Side-chain replacements in a minibinder against a Suillineae HAD-like protein

Target, a HAD-like protein from Suillineae: MTQPQEVLTVDAILFDLDGTLIDSTPGVISAWKIFAEEYKLGPHLPIVQRTHGRRLTDTLKDETICNIQDTQLLGSEIIRFEDLVIEGNPVALEGAVEFLTQLDAHEDMRTRWTIVTSASRYYATQCIPKCKIPVPTLGFVTADDVTEGKPKSTPYLEGAKRLGIDVTKCLVIEDAPSGIQSGNNAGAKTLAVCTSHNREDFENCTEEIKRPTYIVDDLTRVRVNWVKENDIGKIQLTIDTRRGSDASVIL

Starting minibinder, 69 residues: MKYIEEYSQGNNYFLTYYEEEGDFERKYFIEAYRGLDNKVTILLILKEYDLKTSDAKLYYKKIEIKLPN

Modelled complex:
């Protein structure tokens, strides 16, 4: 039985990193196990659940969690947490390496994608090769490259600028509501992957700026091809929006 | 202890250098790439770990060079 698919053409694709291309969850769990013991927070798995989707800085400062208010200590603990996540051996999410390798190997598509992450360059520079993610030909954007982070449009505008492509002709692929809002604020189309948030979180969103254009379970539901429209080359995406297993989004 | 690792992919070059000197462990990440418009970007990242205090700091420097056409 053939199932419905949607087709989209764009000039470029801008990818988030954590939760979209890589799974850092094992390292995050290990890091909280250590921090929960040291800060006497009780069992670490409830803390992982409470902090899911929150920025690391916010969780370490949170008075109900680590309550770190000293700026020097906070800086050092952020680095230590990031190191623990890296040591937990993040891996590529299913479909991510194949998808990016297809883009990167194609002469016309290899300059039409990049990565835009809220993570530090210190973290991203280590995780990208560790997970066997191809490095974008024209470089990638980290928190260190922008003055404003997601959900502001600034990171995805910088991503499109790196490619020399109008952001309104780009697709943003994201796992987080703040990233979807960031892509929408920039004027891009947005595709949500349900790797870290439930599909219902996106489907039931009433705020227009936070609503993705497309929702898929994961990147295995998306295929790409190079096509010509009136002799102008574009990336064509075939998007399978059908529901499948929800196990990948529940911690 | 000291080690060095190099990695190139497309227009990107990466070098990681580790050393232990005095009371510090230092890990350097050097990244260079050629973007659009003949602009070369060089990124220098240093993680410095103080062996006495167990504190870590990051230092970041970006150098951009526009090559002539």
């Amino acid at each position: 039985m053939t199932q419905p698919q949607e087709v989209l053409t764009v000039d470029a694709i801008l990818f988030d990193l954590d939760g979209t291309l890589i799974d850092s969850t094992p390292g995050v769990i290990s890091a909280w196990k250590i921090f929960a013991e040291e800060y006497k927070l009780g069992p670490h798995l409830p803390i992982v659940q409470r902090t899911h989707g929150r920025r690391l800085t916010d969780t370490l400062k949170d008075e109900t969690i680590c309550n770190i208010q000293d700026t020097q200590l906070l800086g050092s603990e952020i680095i230590r947490f990031e190191d623990l996540v890296i040591e937990g051996n993040p891996v590529a999410l299913e479909g991510a390496v194949e998808f990016l390798t297809q883009l990167d190997a194609h002469e016309d598509m290899r300059t039409r994608w990049t990565i835009v992450t809220s993570a530090s360059r210190y973290y991203a520079t280590q995780c990208i090769p560790k997970c066997k993610i191809p490095v974008p030909t024209l470089g990638f954007v980290t928190a260190d490259d922008v003055t404003e982070g997601k959900p502001k449009s600034t990171p995805y505008l910088e991503g499109a600028k790196r490619l020399g492509i109008d952001v309104t002709k780009c697709l943003v692929i994201e796992d987080a509501p703040s990233g979807i809002q960031s892509g929408n604020n920039a004027g891009a189309k947005t595709l949500a992957v349900c790797t870290s948030h439930n599909r219902e979180d996106f489907e039931n969103c009433t705020e227009e700026i936070k609503r993705p254009t497309y929702i898929v379970d994961d990147l295995t539901r998306v295929r790409v091809n190079w096509v010509k429209e009136n002799d102008i080359g574009k990336i064509q995406l075939t998007i399978d929006t059908r529901r499948g297993s929800d196990a990948s989004v529940i911690l | 202890m000291k080690y060095i690792e190099e990695y190139s992919q497309g227009n990107n070059y990466f070098l990681t250098y580790y050393e232990e000197e005095g009371d510090f462990e230092r890990k350097y990440f050097i990244e260079a790439y050629r973007g659009l418009d003949n602009k070369v970007t060089i990124l220098l990242i240093l993680k410095e770990y103080d062996l006495k205090t167990s504190d870590a700091k990051l230092y970041y420097k970006k150098i951009e060079i526009k090559l002539p056409n």

The site spanned target helices bearing Ser76, Ile79, Asp83, Arg121, Tyr122 and Thr125, a loop from Pro134 to Phe140, and a charged patch including Asp144, Asp145 and Arg162. The binder met it with five strands, forming salt bridges from its Glu31, Lys47 and Lys62 to target Arg121, Asp83 and Asp145, respectively. Every structure and binding outcome here was computed, not measured. Each design was made from the running best, initially the starting sequence.

1. The Y33E/A56W/K62N design was predicted to bind far less tightly than the running best. Binder Tyr33 had hydrogen-bonded to target Arg162, binder Ala56 had rested against target Ile79, and binder Lys62 had paired with target Asp145. The variant could not be placed reliably. Lost polar contacts or crowding by tryptophan were plausible causes, but could not be separated.

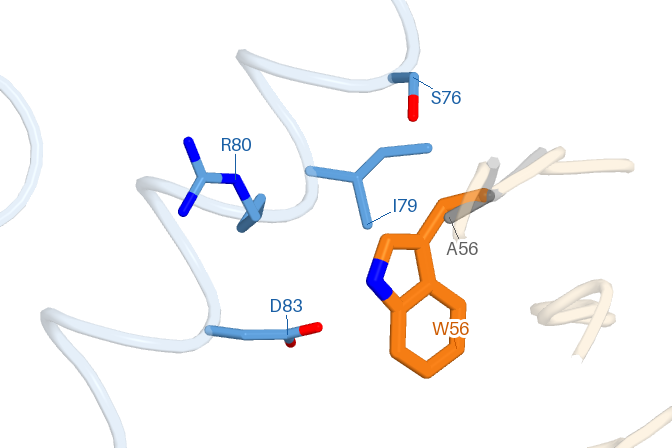
A56W laid onto the earlier pose near target Ser76, Ile79 and Asp83, with the old side chain gray, the new one orange and target residues blue. Each close-up shows one of several predicted models, with close polar atoms joined by dashes; the text follows the consensus of the predictions, so the two can differ.

2. With K47Y, the design underperformed the running best in predicted binding. Binder Lys47 had laid its hydrocarbon stem against target Ile79 and Tyr122 while its charged tip paired with target Asp83. No dependable pose emerged for the variant, but a neutral tyrosine could not supply that salt bridge, a likely reason for the loss.

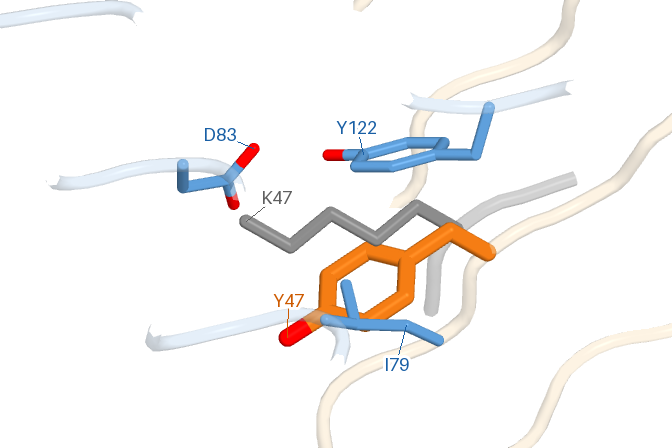
K47Y beside target Ile79, Asp83 and Tyr122.

3. The modelled interaction of the R34Q/Y60Q design gained greatly in strength, making it the running best. Binder Tyr60 had only grazed the target, whereas the smaller Gln60 hydrogen-bonded to target Asp144. Binder position 34 stayed at the margin, near target Leu138. The new bond offered the clearer explanation, although neither replacement was tested alone.

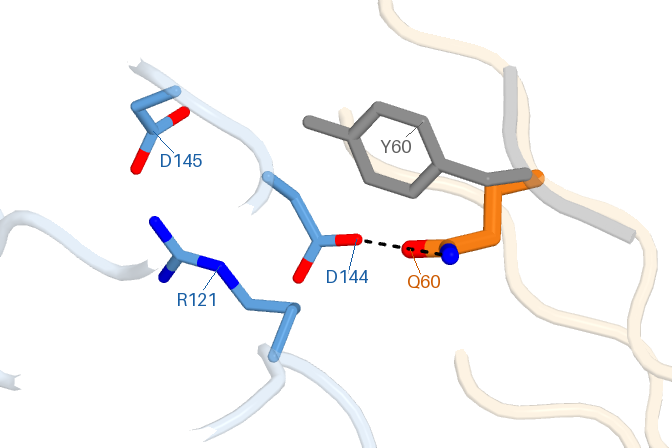
Y60Q beside target Arg121, Asp144 and Asp145.

4. After N12Q/E31Y/Q60Y, predicted affinity was about level with the running best, which was retained. Binder Tyr31 gave up glutamate's bonds to target Arg121 and Thr125 for packing against target Thr125, Pro129, Val135 and Phe140. Binder Gln12 bonded to the target backbone at Ile133 instead of Pro136, and binder Tyr60 exchanged the bond to target Asp144 for contact with Arg121. The pose shifted, and new packing may have offset the lost polar interactions.

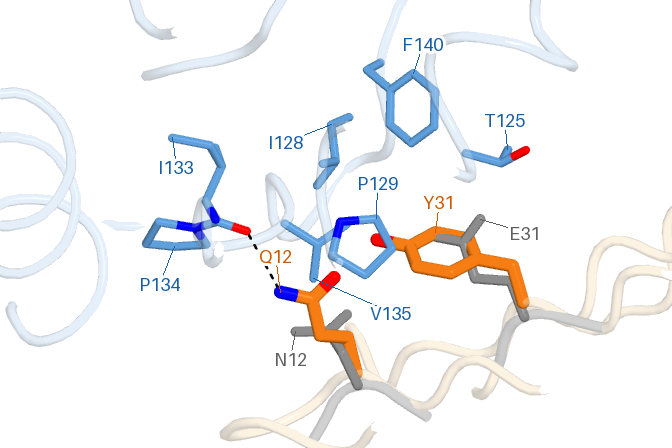
E31Y and N12Q near target Thr125, Pro129, Ile133, Val135 and Phe140, with the old binder laid onto the new pose.

5. The Q34D/Q60Y design was expected to bind much less tightly than the running best. It removed the glutamine that bonded to target Asp144 and put a negative charge near target Thr137 and Leu138. Either could have been costly, and the pose was too uncertain to distinguish them.

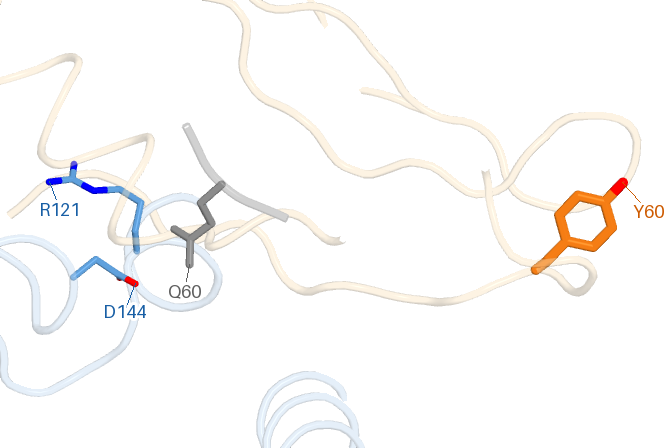
Q60Y laid onto the earlier pose beside target Arg121 and Asp144.

6. With G35R, the design fell far behind the running best in predicted binding. Binder Gly35 had only brushed target Leu138, so there was little contact to lose. Arginine may have lacked room or disturbed the strand, but no trustworthy pose was available to show this.

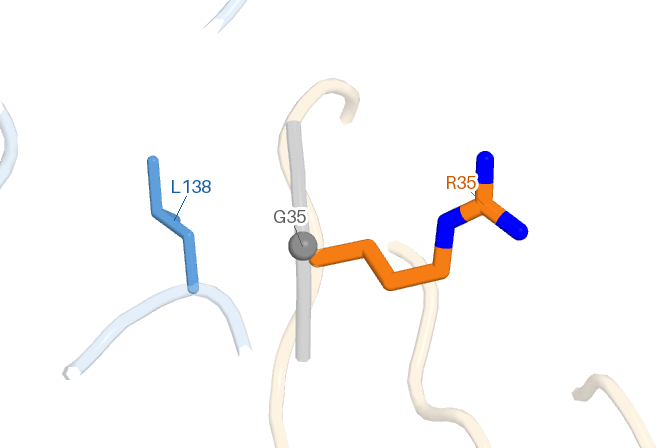
G35R beside target Leu138.

7. The computed interaction of the L43Y design was much stronger, and it became the running best. Binder Tyr43 kept leucine's packing against target Arg121 and added a hydrogen bond to target Arg162, while binder Tyr33 lost its own bond to that residue. Binder Asn12 also gained a bond to the backbone of target Thr137. Tyrosine probably suited position 43 because its ring could lie against one arginine while its hydroxyl reached another.

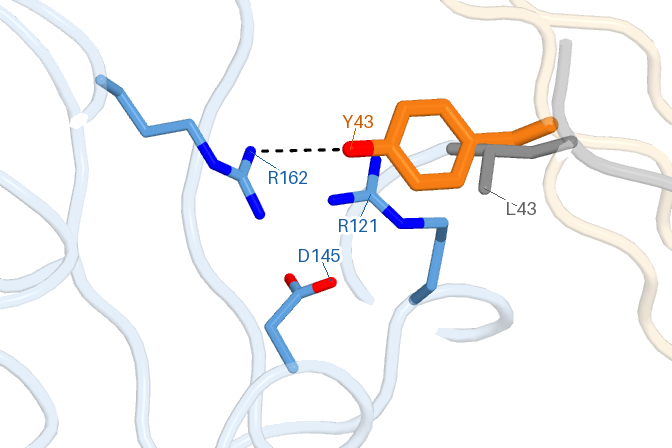
L43Y beside target Arg121, Asp145 and Arg162.

8. After K27Y, the binder showed a predicted loss in affinity relative to the running best. Binder Lys27 had hydrogen-bonded to target Gln126, whereas tyrosine found no lasting partner. Contacts rearranged elsewhere, with binder Ile45 leaving target Tyr122. The flexible lysine seemed better able to reach the target's amide.

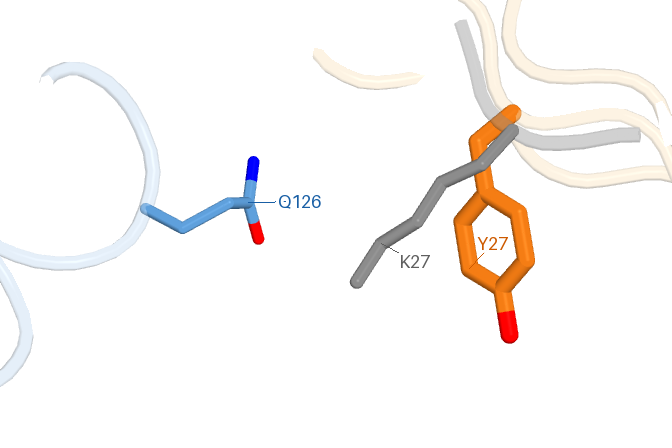
K27Y beside target Gln126.

9. The Y43Q/S54L/D55Q design was predicted to hold the target far more weakly than the running best, and its placement was uncertain. Binder Ser54 and Asp55 had scarcely met target Ser76, while binder Tyr43 had engaged target Arg121 and Arg162. Losing the tyrosine was the likeliest cause, though the other replacements may have contributed.

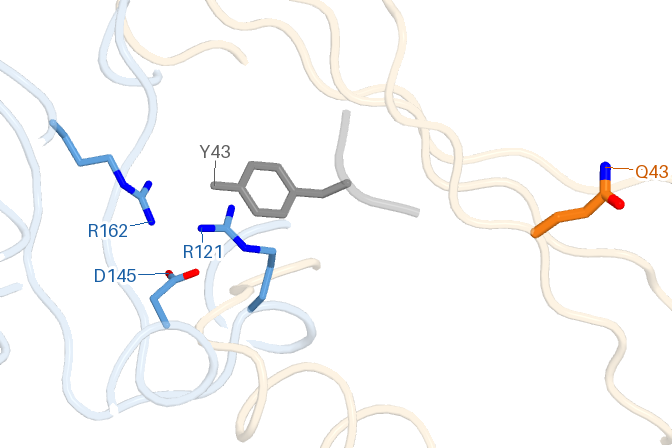
Y43Q laid onto the earlier pose beside target Arg121, Asp145 and Arg162.

10. With L36R/D55Y, the design roughly matched the running best in predicted binding and was not carried forward. Binder Arg36 traded leucine's packing against target Leu138 for a hydrogen bond to the backbone of target Leu163. Binder Tyr55 spread over target Gln72, Leu73 and Ser76, where aspartate had made little contact. Gains and losses may have cancelled.

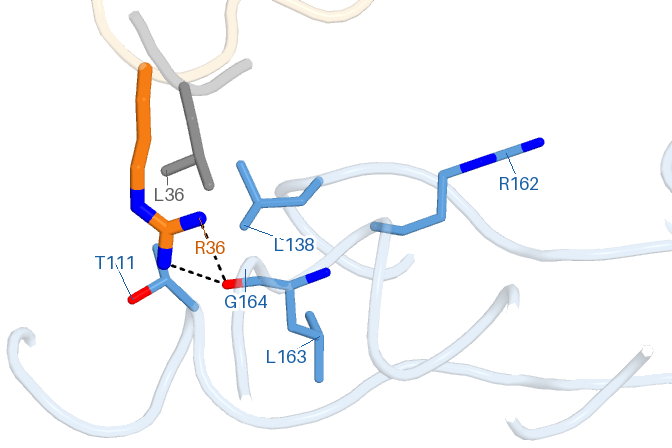
L36R beside target Leu138, Arg162 and Leu163.

11. The modelled interaction of the N12M/Y43V/D55G design lost a great deal of strength against the running best. Binder Met12 lay against target Val135 but lacked asparagine's bond to the backbone of target Thr137. Binder Val43 still met target Arg121 but could not bond to Arg162, and binder Gly55 remained peripheral. Binder Gln9 also lost its bond to the target backbone, suggesting that nonpolar contact had not made up for the missing hydrogen bonds.

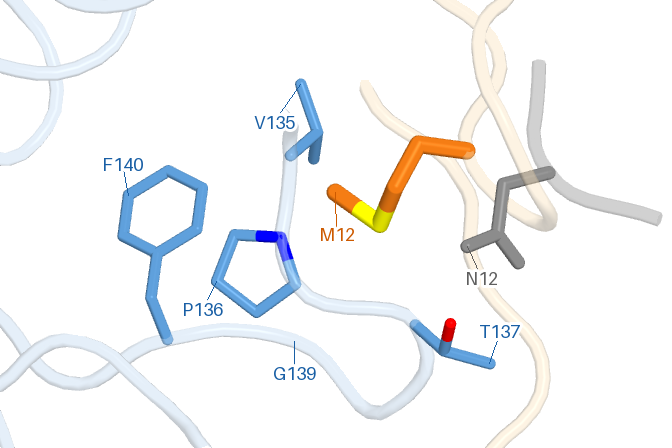
N12M beside target Val135, Pro136 and Thr137.

12. After F29L/I45T/K47Y, expected affinity dropped below that of the running best. The binder's smaller Leu29 and Thr45 gave up most of their predecessors' packing around target Tyr122. Binder Tyr47 retained contact with target Ile79 and Tyr122 but offered Asp83 a hydrogen bond in place of a salt bridge. Thinner packing and the lost charge pair may both have mattered.

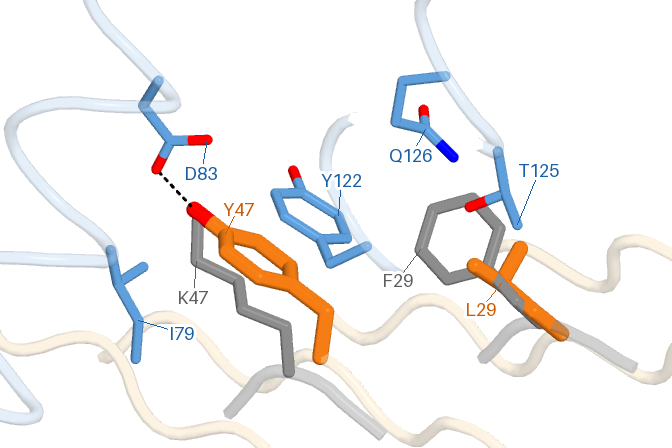
K47Y and F29L beside target Ile79, Asp83, Tyr122 and Gln126.

13. The E31Y/K47Y/D55K design was computed to bind far less tightly than the running best. Both tyrosines packed against the target, but the salt bridges to target Arg121 and Asp83 disappeared, as did the bond from binder Tyr43 to target Arg162. Binder Lys55 added little contact. E31Y had been tolerated in design 4, with different companions and a shifted pose, so the combined losses probably lay behind this result.

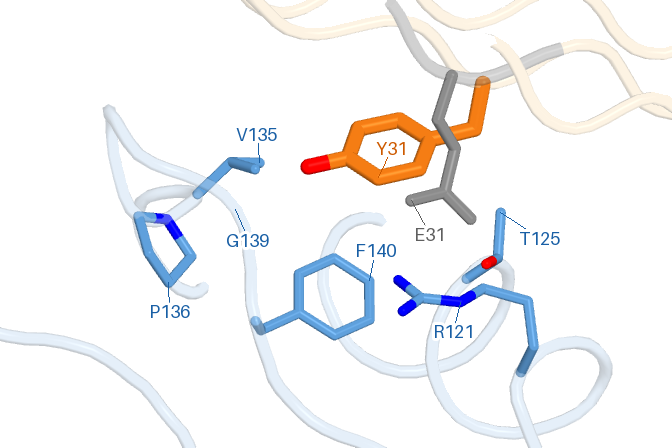
E31Y beside target Arg121, Thr125 and Phe140.

14. With F29L/Q34L/D55R, the design outperformed the running best in predicted binding and took its place. Binder Arg55 reached target Leu73 and Ser76, plausibly because its long side chain offered packing that aspartate could not. Binder Leu34 remained marginal. Binder Leu29 kept contact with target Tyr122 and Gln126, better than in design 12, perhaps because binder Ile45 and Lys47 were intact. No single replacement could be credited.

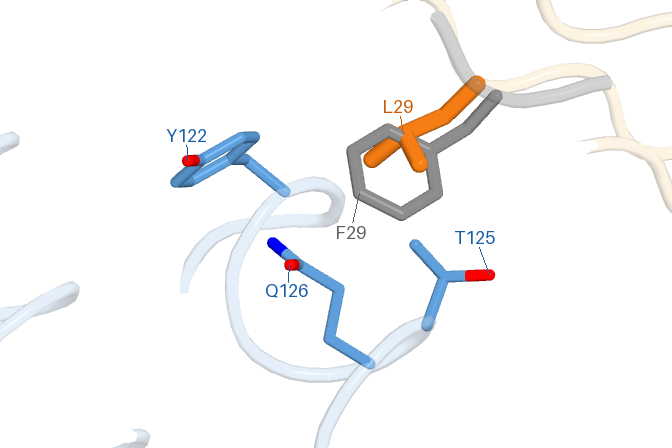
F29L beside target Tyr122, Thr125 and Gln126.

15. The predicted interaction of the Q9M/N12H/R55H design kept about the strength of the running best, which stayed in place. Binder Met9 and His12 packed along the target loop without their predecessors' hydrogen bonds, while binder Asn11 picked up a bond to the backbone of target Thr137. Binder His55 touched target Ser76 but no longer Leu73. The rearranged loop contacts may have compensated.

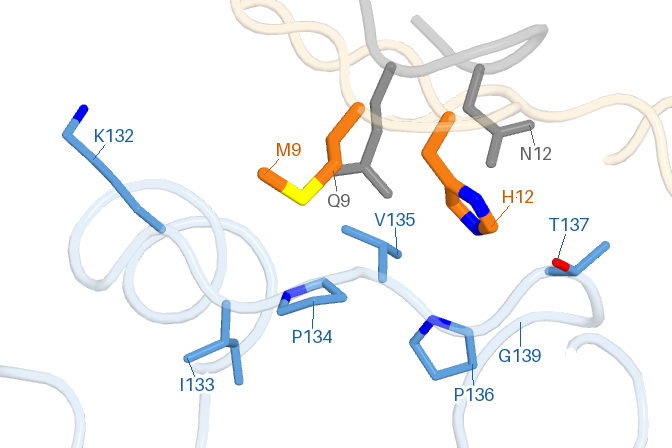
Q9M and N12H near target Ile133, Pro134, Val135 and Thr137, with the old binder laid onto the new pose.

16. After S54T/Q60R, computed affinity was near parity with the running best, and neither replacement was kept. Binder Thr54, like serine, only skimmed target Ser76. Binder Arg60 formed a salt bridge with target Asp144 where glutamine had made a hydrogen bond. The cost of stripping water from the charges may have absorbed any benefit.

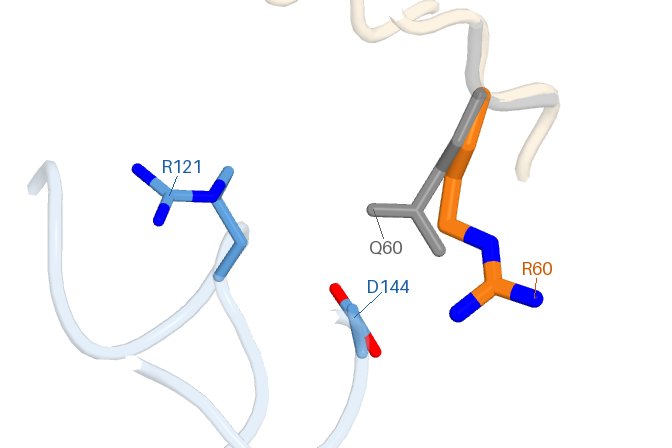
Q60R beside target Arg121 and Asp144.

17. The K27Y/L29N design was predicted to bind less tightly than the running best. This time binder Tyr27 lay against target Tyr122 and Gln126, but the hydrogen bond to Gln126 was again missing. Binder Asn29, being polar, did not reproduce leucine's packing there. Since K27Y had been unfavorable alone, the share due to L29N remained unclear.

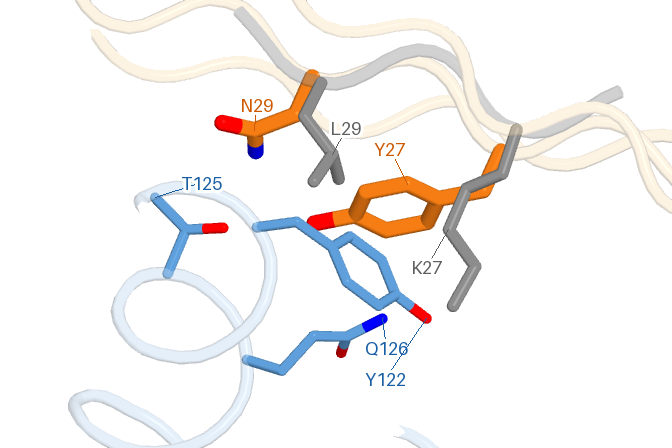
K27Y and L29N beside target Tyr122, Thr125 and Gln126.

18. With Y3L/N11D/L58I, the design trailed the running best in modelled binding. Binder positions 3 and 11 had no persistent target contact before or after, and binder Ile58 met target Ile79 and Tyr122 as leucine had. Those contacts did not explain the decline, although binder Leu29, Glu31 and Ile45 each lost some packing.

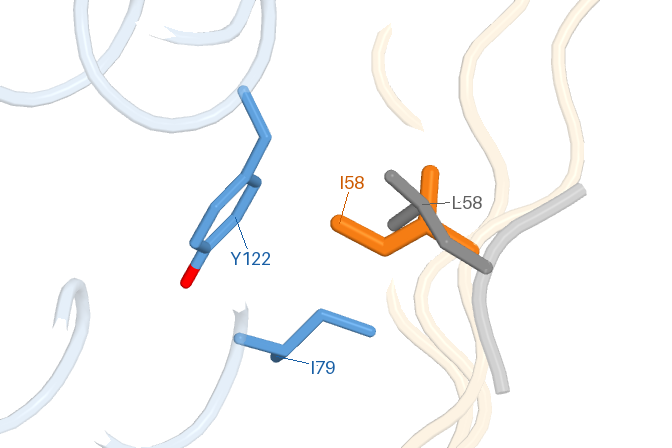
L58I beside target Ile79 and Tyr122.

Design 14 was the best overall. It carried F29L/R34L/L43Y/D55R/Y60Q relative to the start and was predicted to bind far more tightly, with a confidently modelled interface.

Final sequence: MKYIEEYSQGNNYFLTYYEEEGDFERKYLIEAYLGLDNKVTIYLILKEYDLKTSRAKLYQKKIEIKLPN

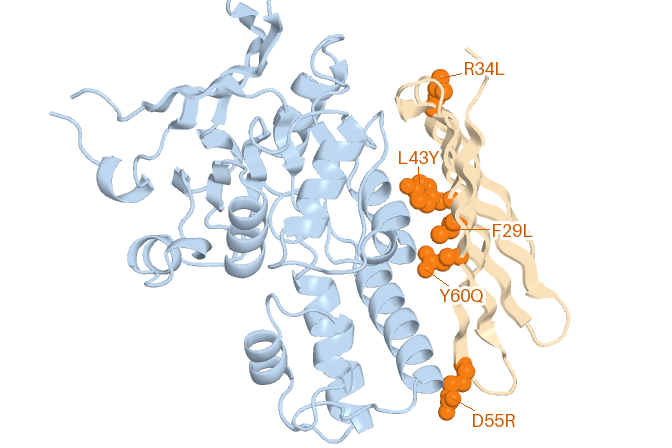
The final complex, with the target pale blue, the binder pale orange and side chains that differ from the start as orange spheres.

The predictions favored a binder that combined nonpolar packing with well-placed polar partners. Binder Leu29, Ile45, Ala56 and Leu58 covered the surface around target Ile79 and Tyr122, while an acid at binder position 31 and a lysine at 47 paired with target Arg121 and Asp83. Tyrosine at binder position 43, spanning target Arg121 and Arg162, gave the only gain traced to a single replacement.

Around that core, the models preferred a binder lysine at 27 for target Gln126, and glutamine or arginine at 60 for target Asp144. A long side chain at binder position 55 could reach target Leu73, though its benefit was never isolated. The target loop accepted amides at binder positions 9 and 12, or methionine and histidine together. The predictions argued against arginine in place of binder Gly35, tyrosine at binder positions 27 or 47, and combinations that removed binder Tyr43 or sacrificed the salt bridges to both target Arg121 and Asp83.